The target is phosphoglucosamine mutase from Actinomycetes: MTVLPQELINVSVADKHAVAQAVSVKQAVADAEAELGERGRVLLRPSGTEQLVRVMVEATTLEAARGTAQRIADIVAKPLS

The starting antibody Fv, numbered sequentially along each chain, is: VH: QVQLQESGPGLVKPSETLSLTCTVSGFIDEDYDYHWVRQAPGKGLEWLGVIFTDGLAFYNTPFTSRLTISVDTSKNQFSLKLSSVTAADTAVYYCARSNDTYFDHWGQGTLVTVSS VL: EIVLTQSPDFQSVTPKEKVTITCRASQSVVNGLHWYQQKPDQSPKLLIKHASTRLSGIPSRFSGSGSGTDFTLTINSLEAEDAATYYCQQGRRTPWTFGQGTKLEIK

Structure prediction before any mutation:
Amino acid sequence: MTVLPQELINVSVADKHAVAQAVSVKQAVADAEAELGERGRVLLRPSGTEQLVRVMVEATTLEAARGTAQRIADIVAKPLS
Amino acid sequence: QVQLQESGPGLVKPSETLSLTCTVSGFIDEDYDYHWVRQAPGKGLEWLGVIFTDGLAFYNTPFTSRLTISVDTSKNQFSLKLSSVTAADTAVYYCARSNDTYFDHWGQGTLVTVSS
Amino acid sequence: EIVLTQSPDFQSVTPKEKVTITCRASQSVVNGLHWYQQKPDQSPKLLIKHASTRLSGIPSRFSGSGSGTDFTLTINSLEAEDAATYYCQQGRRTPWTFGQGTKLEIK
């Protein structure tokens, strides 16, 4: 099994479904996918049980996976406007 | 209460593959995630990896070349395969379920010894 | 990788004393820091989640505090059954990590 470099960050939020649908969060995901290209993958997944959003990134380098995951996590953590 | 139970051989020869299965009571719940953690004798806890119910897995960095975690939701099981084992892989292996960022249930653990 | 450093590694304590165990993270885990108790030949048992939330069934003498990088587990009046090894754990980001453990023994 070939595993691309990957990072997962768990972010506590006030409303996991609202955050997952927020325009700013969707834009951050779209920007990250464009930057990473075809070999990158970004998944943003609300927790089933708690107010938590999982930010998951695969990329060709570990540095890219970590940096992208952190950037999205910072946006997810901001209060909705 | 969910219960997790590890099963598999307790003795593995060097260079071979360590293979363990965790059986989850009831069903594998998509709201939770499933992990392997180990503890060498007299040592601390070491996270090995996690598998999600759709088969996506994340591994601890030293293990990415020789560790595979898989899930079979129809059998209520998830599994660990660790290739090319050495004496350093001797440990108690735990399966565990996570909620959010913490482990809410653990198996009882199974000792695996790597020895000729 | 987020390194969790516990202090002390070992402490011999008298019953009814207050015990404080610290956990320092090498980078912020916000409140994604959790505490476990492990007795010999047993699985770890979750005591406190999200830095300060005590699990149902856990005695009130256990409490947790902190956020970011500095966390504390407190046992306000130690009982004999509290002799165990205690671990902090973060699940903020992969790889998930544990502190090295703090072993408490009764004098």
């Amino acid at each position: 099994m070939t595993v691309l470099p990957q990072e997962l960050i768990n972010v506590s939020v006030a409303d996991k479904h609202a955050v997952a649908q927020a325009v700013s969060v969707k834009q951050a995901v779209a920007d990250a996918e464009a930057e990473l290209g075809e070999r990158g993958r970004v998944l943003l997944r609300p927790s089933g049980t708690e107010q938590l959003v999982r930010v998951m990134v695969e990329a060709t380098t570990l540095e890219a996976a970590r940096g992208t995951a952190q950037r999205i996590a910072d946006i997810v953590a901001k209060p909705l406007s | 209460q969910v219960q997790l139970q590890e099963s598999g051989p307790g003795l593995v020869k060097p260079s071979e593959t360590l293979s363990l299965t965790c059986t989850v009571s009831g069903f594998i719940d998509e709201d939770y995630d499933y992990h392997w953690v180990r503890q060498a004798p007299g040592k601390g806890l070491e996270w090995l990896g996690v598998i999600f119910t759709d088969g996506l897995a994340f591994y601890n960095t030293p293990f990415t070349s020789r560790l595979t975690i898989s899930v079979d939701t129809s059998k209520n099981q998830f599994s660990l395969k660790l290739s090319s084992v050495t004496a350093a892989d001797t440990a108690v292996y735990y399966c565990a379920r996570s909620n959010d960022t913490y482990f809410d249930h653990w198996g009882q653990g199974t000792l695996v010894t790597v020895s000729s | 990788e987020i390194v969790l450093t516990q202090s002390p590694d070992f402490q011999s304590v008298t019953p009814k004393e207050k015990v404080t165990i610290t956990c320092r993270a090498s980078q912020s885990v916000v409140n994604g820091l959790h505490w476990y108790q492990q007795k010999p030949d047993q699985s770890p048992k979750l005591l406190i989640k999200h830095a300060s939330t005590r699990l149902s069934g856990i005695p009130s003498r256990f409490s947790g505090s902190g956020s970011g990088t500095d966390f504390t587990l407190t046992i306000n009046s130690l009982e004999a059954e509290d002799a165990a090894t205690y671990y902090c754990q973060q699940g903020r980001r992969t790889p998930w990590t544990f502190g090295q453990g703090t072993k408490l023994e009764i004098k």

All structures and binding effects described here are computational predictions, not measurements.

The first trial makes light R93W, which shows a large loss of predicted affinity against the starting design, the initial incumbent. Light Arg93 forms a salt bridge with target Glu7, lies against Ile9 and hydrogen-bonds to Gln70. With tryptophan, the complex cannot be placed reliably, plausibly because a bulky neutral ring cannot replace the charge pairing.

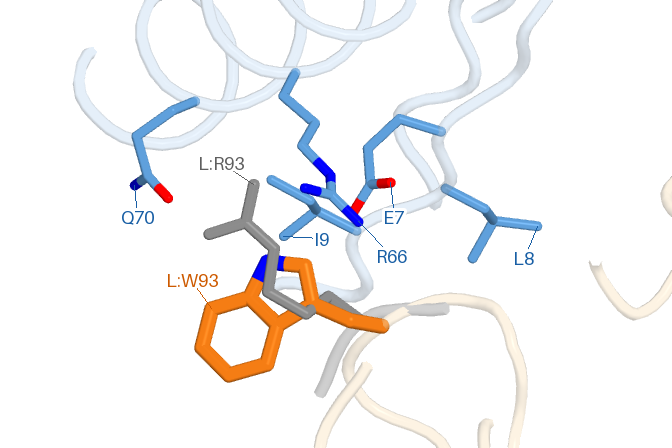
Light R93W is shown near target Glu7, Ile9 and Gln70, with the old side chain gray, the new one orange and target residues blue. These views use one predicted model apiece and draw its polar contacts as dashes; the text counts only contacts that most of the models share.

After heavy F58N, predicted binding moves sharply downward. Heavy Phe58, in CDR-H2, rests on target Gln6, Leu8 and Met56, whereas the asparagine variant has no dependable pose. A small polar amide probably suits this largely nonpolar patch poorly.

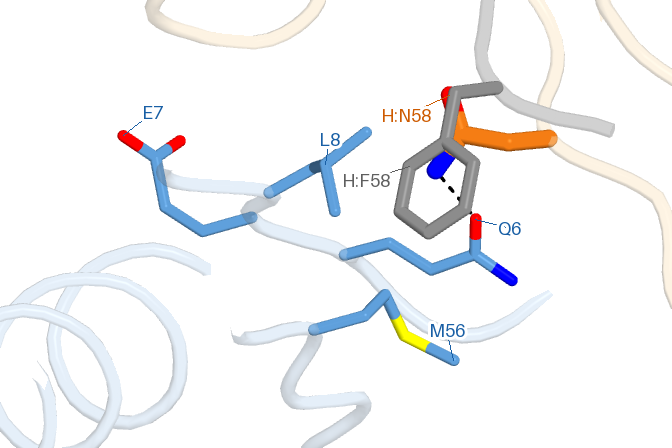
Heavy F58N is shown with target Gln6, Leu8 and Met56.

The computed effect of heavy Y102F is neutral for binding. Heavy Tyr102, in CDR-H3, hydrogen-bonds to target Glu50, while phenylalanine lacks the hydroxyl and keeps no lasting contact. That bond therefore seems to contribute little.

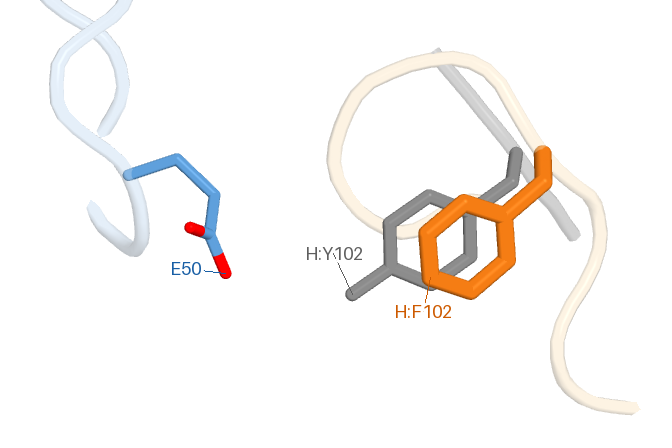
Heavy Y102F is shown with target Glu50.

In the model, heavy F58V leaves the binder worse at binding the target. The ring that covers target Gln6, Leu8 and Met56 is gone, and no reliable pose emerges. Valine is nonpolar but short, and this incumbent may depend on the ring's greater reach.

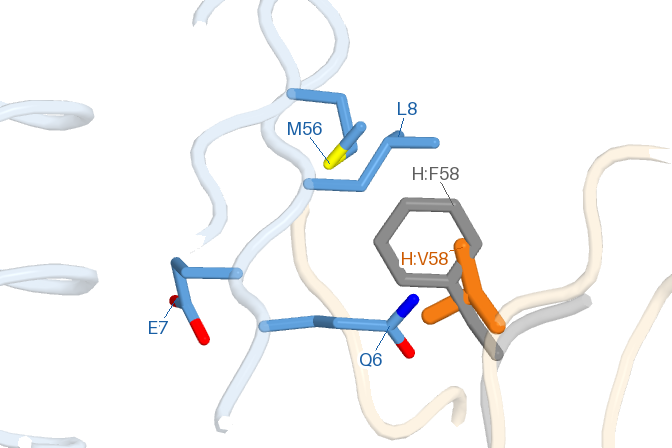
Heavy F58V is shown with target Gln6, Leu8 and Met56.

With heavy L56I, predicted association seems to hold. Heavy Leu56, in CDR-H2, only grazes target Arg41, Leu43 and Met56. Isoleucine settles against Met56 without evident benefit, so the starting design remains the incumbent.

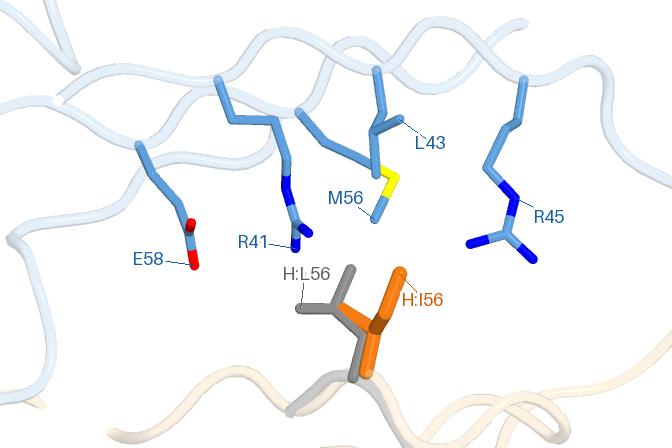
Heavy L56I is shown with target Arg41, Leu43 and Met56.

In predicted binding, the heavy I28L variant is improved, and it becomes the incumbent. Neither side chain at this CDR-H1 position keeps contact with the target, and the hydrogen bond from heavy Tyr102 to target Glu50 disappears. The contacts do not explain the gain.

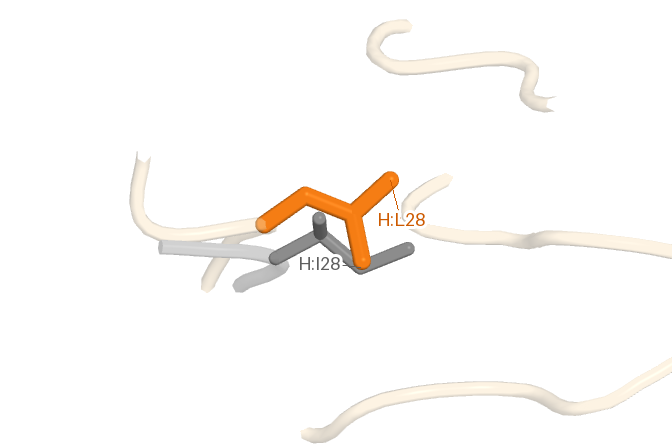
Heavy I28L is shown, with no target residue close enough to draw.

Compared with the new incumbent, the binder carrying heavy D33E shows essentially no change in predicted affinity. Either acid at this CDR-H1 position forms a salt bridge with target Arg54, suggesting that the pairing tolerates extra length. Heavy Phe52 and the backbone of heavy Asp100 also gain contact with that arginine, but the edit is not kept.

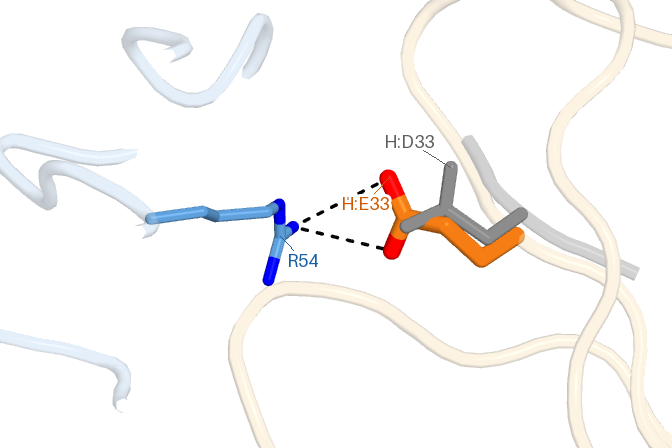
Heavy D33E is shown with target Arg54.

Modelled binding after heavy F52Y falls steeply. Heavy Phe52, in CDR-H2, sits against target Leu8 and Met56, and the tyrosine variant yields no trustworthy arrangement. The added hydroxyl may lack room or a polar partner on this hydrophobic surface.

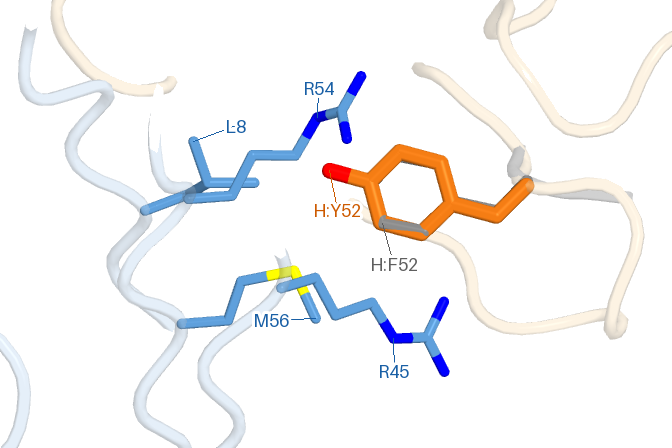
Heavy F52Y is shown with target Leu8, Arg45, Arg54 and Met56.

The predicted effect of heavy D31G is strongly unfavorable for binding. Heavy Asp31 lies against Gly48 in a target loop, whereas glycine merely brushes target Gly48 and Thr49. Lost packing and a more flexible CDR-H1 could both contribute.

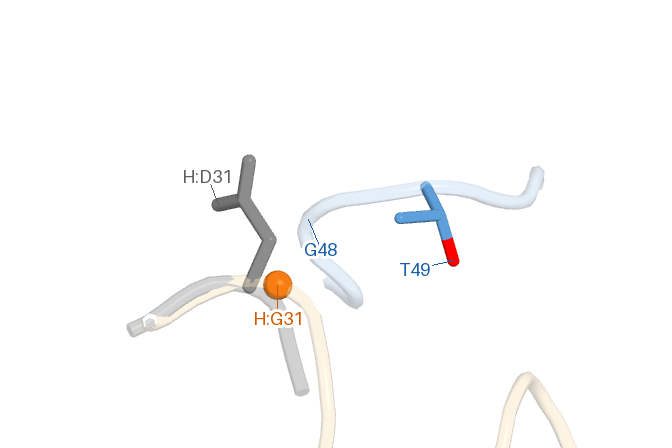
Heavy D31G is shown with target Gly48 and Thr49.

Light G32L is predicted to leave the binder better at binding, and it is carried forward. Light Gly32, in CDR-L1, has no persistent target contact, but leucine reaches target Asn10, and heavy Asp100 gains a hydrogen bond to target Thr49. The larger side chain probably fills unused space beside the target strand.

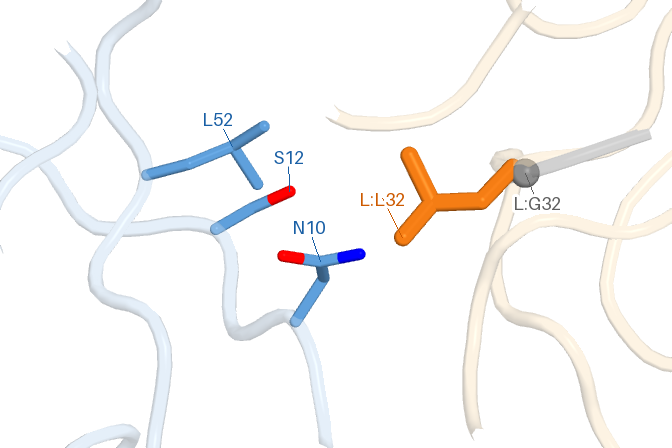
Light G32L is shown with target Asn10, Ser12 and Leu52.

With heavy D54K, modelled association deteriorates greatly. Heavy Asp54, in CDR-H2, forms a salt bridge with target Arg45, while lysine finds no stable partner and is presumably repelled. Nearby, heavy Leu56 loses target Met56 and heavy Phe58 loses target Glu7. Contacts gained elsewhere with target Glu50 and Leu52 do not compensate.

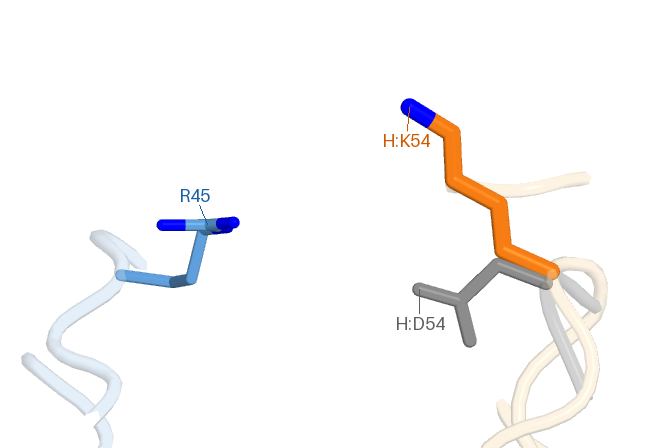
Heavy D54K is shown with target Arg45.

In computed binding, the light T94F variant is severely impaired. Light Thr94, in CDR-L3, hydrogen-bonds to target Glu7 and to the backbone of Leu8. Phenylalanine touches Leu8 and retains a separate bond between the two backbones, but loses those made by the hydroxyl, and heavy Phe58 parts from target Glu7. A small polar side chain seems to fit this strand better.

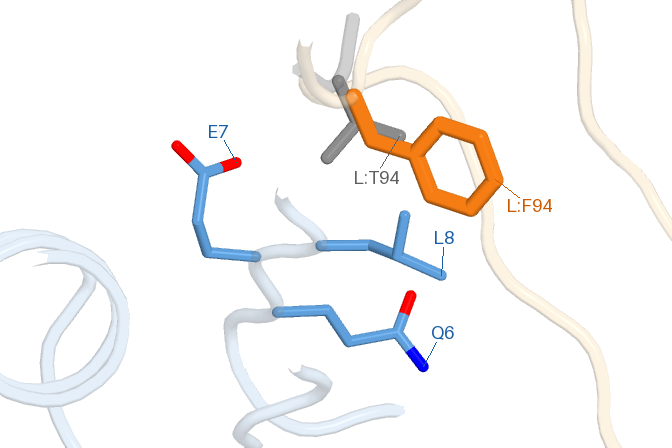
Light T94F is shown with target Gln6, Glu7 and Leu8.

The binder carrying heavy D100S shows a gain in predicted affinity and replaces the incumbent. Before the edit, heavy Asp100 in CDR-H3 hydrogen-bonds to target Ser47 and Thr49, forms a salt bridge with Arg54 and bonds to Asn10 through its backbone. Serine keeps the Ser47 and Asn10 bonds and meets Arg54 through a hydrogen bond and packing. Heavy Thr101 shifts from target Asn10 to Leu52, and heavy Tyr102 regains target Glu50. Removing a negative charge may be what helps, since the aspartate lies close to Glu50 in the starting complex.

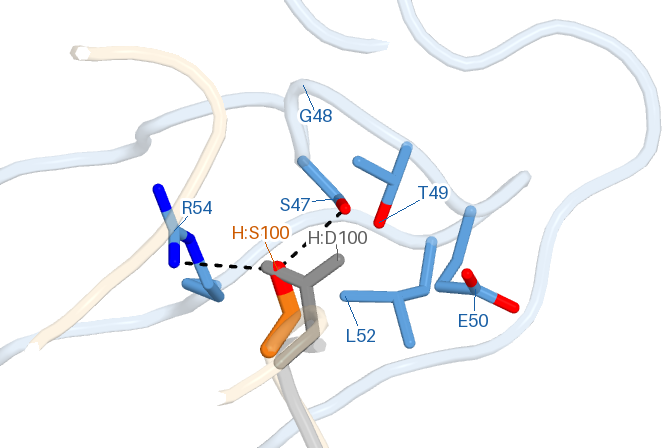
Heavy D100S is shown with target Ser47, Thr49, Glu50 and Arg54.

After heavy Y102D, predicted binding moves neither up nor down appreciably. Tyrosine's hydrogen bond and packing with target Glu50 give way to a like-charge approach. Heavy Thr101 returns from target Leu52 to Asn10, and heavy Phe52 loses target Arg54. Any repulsion at this position appears to cost little.

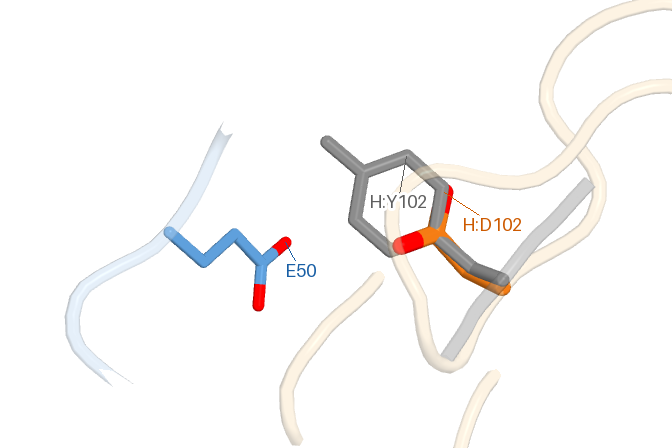
Heavy Y102D is shown with target Glu50.

The modelled effect of heavy Y59E is neutral for binding. Glutamate gives up the contact that this CDR-H2 tyrosine makes with target Val3, but preserves the backbone hydrogen bond to target Gln6. The ring thus seems dispensable.

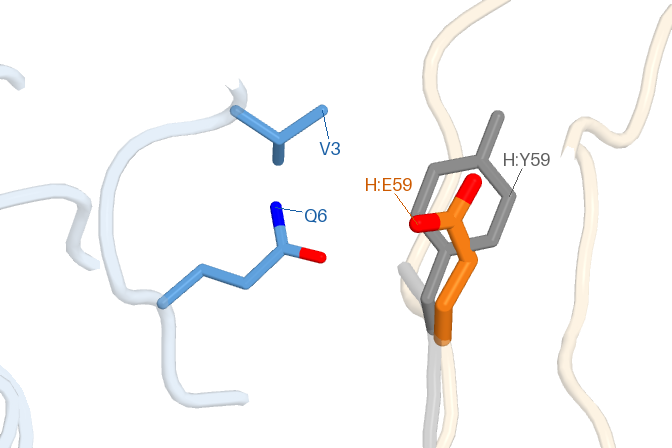
Heavy Y59E is shown with target Val3 and Gln6.

In the model, heavy Y102K leaves the binder no better or worse at binding. Lysine replaces tyrosine's contacts with target Glu50 by a salt bridge, while heavy Asn99 loses that glutamate and heavy Ser100 loses target Arg54. With phenylalanine and both charges tolerated, heavy position 102 probably carries little of the interface.

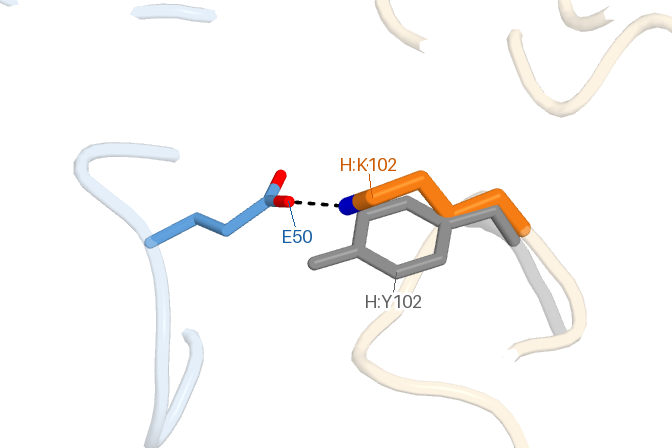
Heavy Y102K is shown with target Glu50.

With heavy S100P, computed association seems to hold. Proline gives up serine's hydrogen bonds to target Asn10, Ser47 and Arg54 and instead leans on Glu50 and Leu52, as neighboring contacts rearrange. This suggests that serine's advantage over aspartate owes more to neutrality than to particular bonds. The incumbent keeps serine.

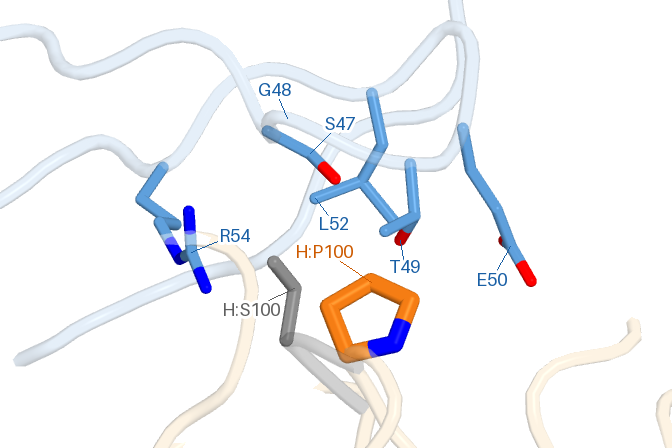
Heavy S100P is shown with target Ser47, Glu50, Leu52 and Arg54.

Made again on the present incumbent, the heavy F58V variant is about unchanged in predicted binding and is not kept. Phenylalanine spans target Gln6, Glu7, Leu8 and Met56, whereas valine reaches only Gln6, and heavy Phe52 loses target Arg45, Arg54 and Met56. These losses do not explain the tolerance. The edits retained since the earlier valine trial may make the binder less reliant on this ring.

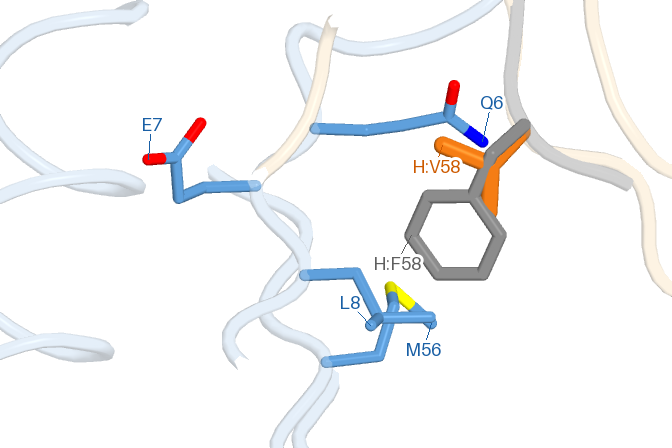
Heavy F58V is shown with target Gln6, Glu7, Leu8 and Met56.

The best design overall carries heavy I28L + light G32L + heavy D100S and is predicted to bind far better than the start, with a confidently modelled interface: VH: QVQLQESGPGLVKPSETLSLTCTVSGFLDEDYDYHWVRQAPGKGLEWLGVIFTDGLAFYNTPFTSRLTISVDTSKNQFSLKLSSVTAADTAVYYCARSNSTYFDHWGQGTLVTVSS VL: EIVLTQSPDFQSVTPKEKVTITCRASQSVVNLLHWYQQKPDQSPKLLIKHASTRLSGIPSRFSGSGSGTDFTLTINSLEAEDAATYYCQQGRRTPWTFGQGTKLEIK

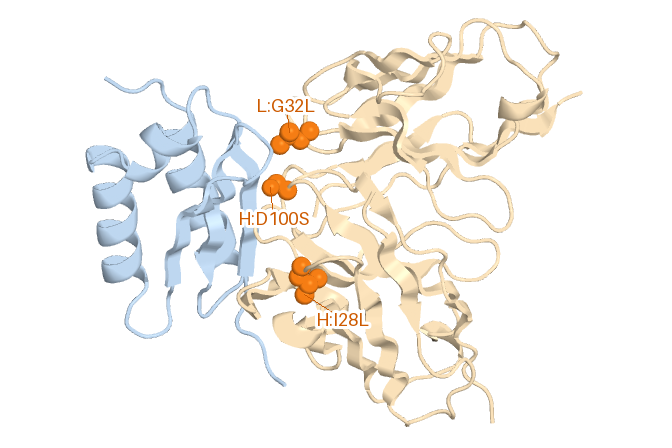
The final complex is shown with the target pale blue, the binder pale orange and side chains that differ from the start as orange spheres.

The predictions favor a binder that follows the target strand from Glu7 to Asn10 with CDR-L3 backbone hydrogen bonds, a positive side chain at light Arg93 and a small hydroxyl-bearing one at light Thr94. Target Leu8 and Met56 call for nonpolar cover from heavy Phe52 and Phe58, although the final design tolerates valine at the latter. Acids at heavy positions 54 and 33 pair with target Arg45 and Arg54, respectively, and heavy Asp31 supplies packing against target Gly48. Leucine is preferred at light position 32 and, for unclear reasons, at heavy position 28, while heavy position 100 does better with uncharged serine or proline. Heavy positions 56, 59 and 102 accept the edits tried without gain. The predictions argue against large aromatics at light positions 93 and 94 and, in the heavy chain, against added polarity at 52 or 58, charge reversal at 54 and glycine at 31.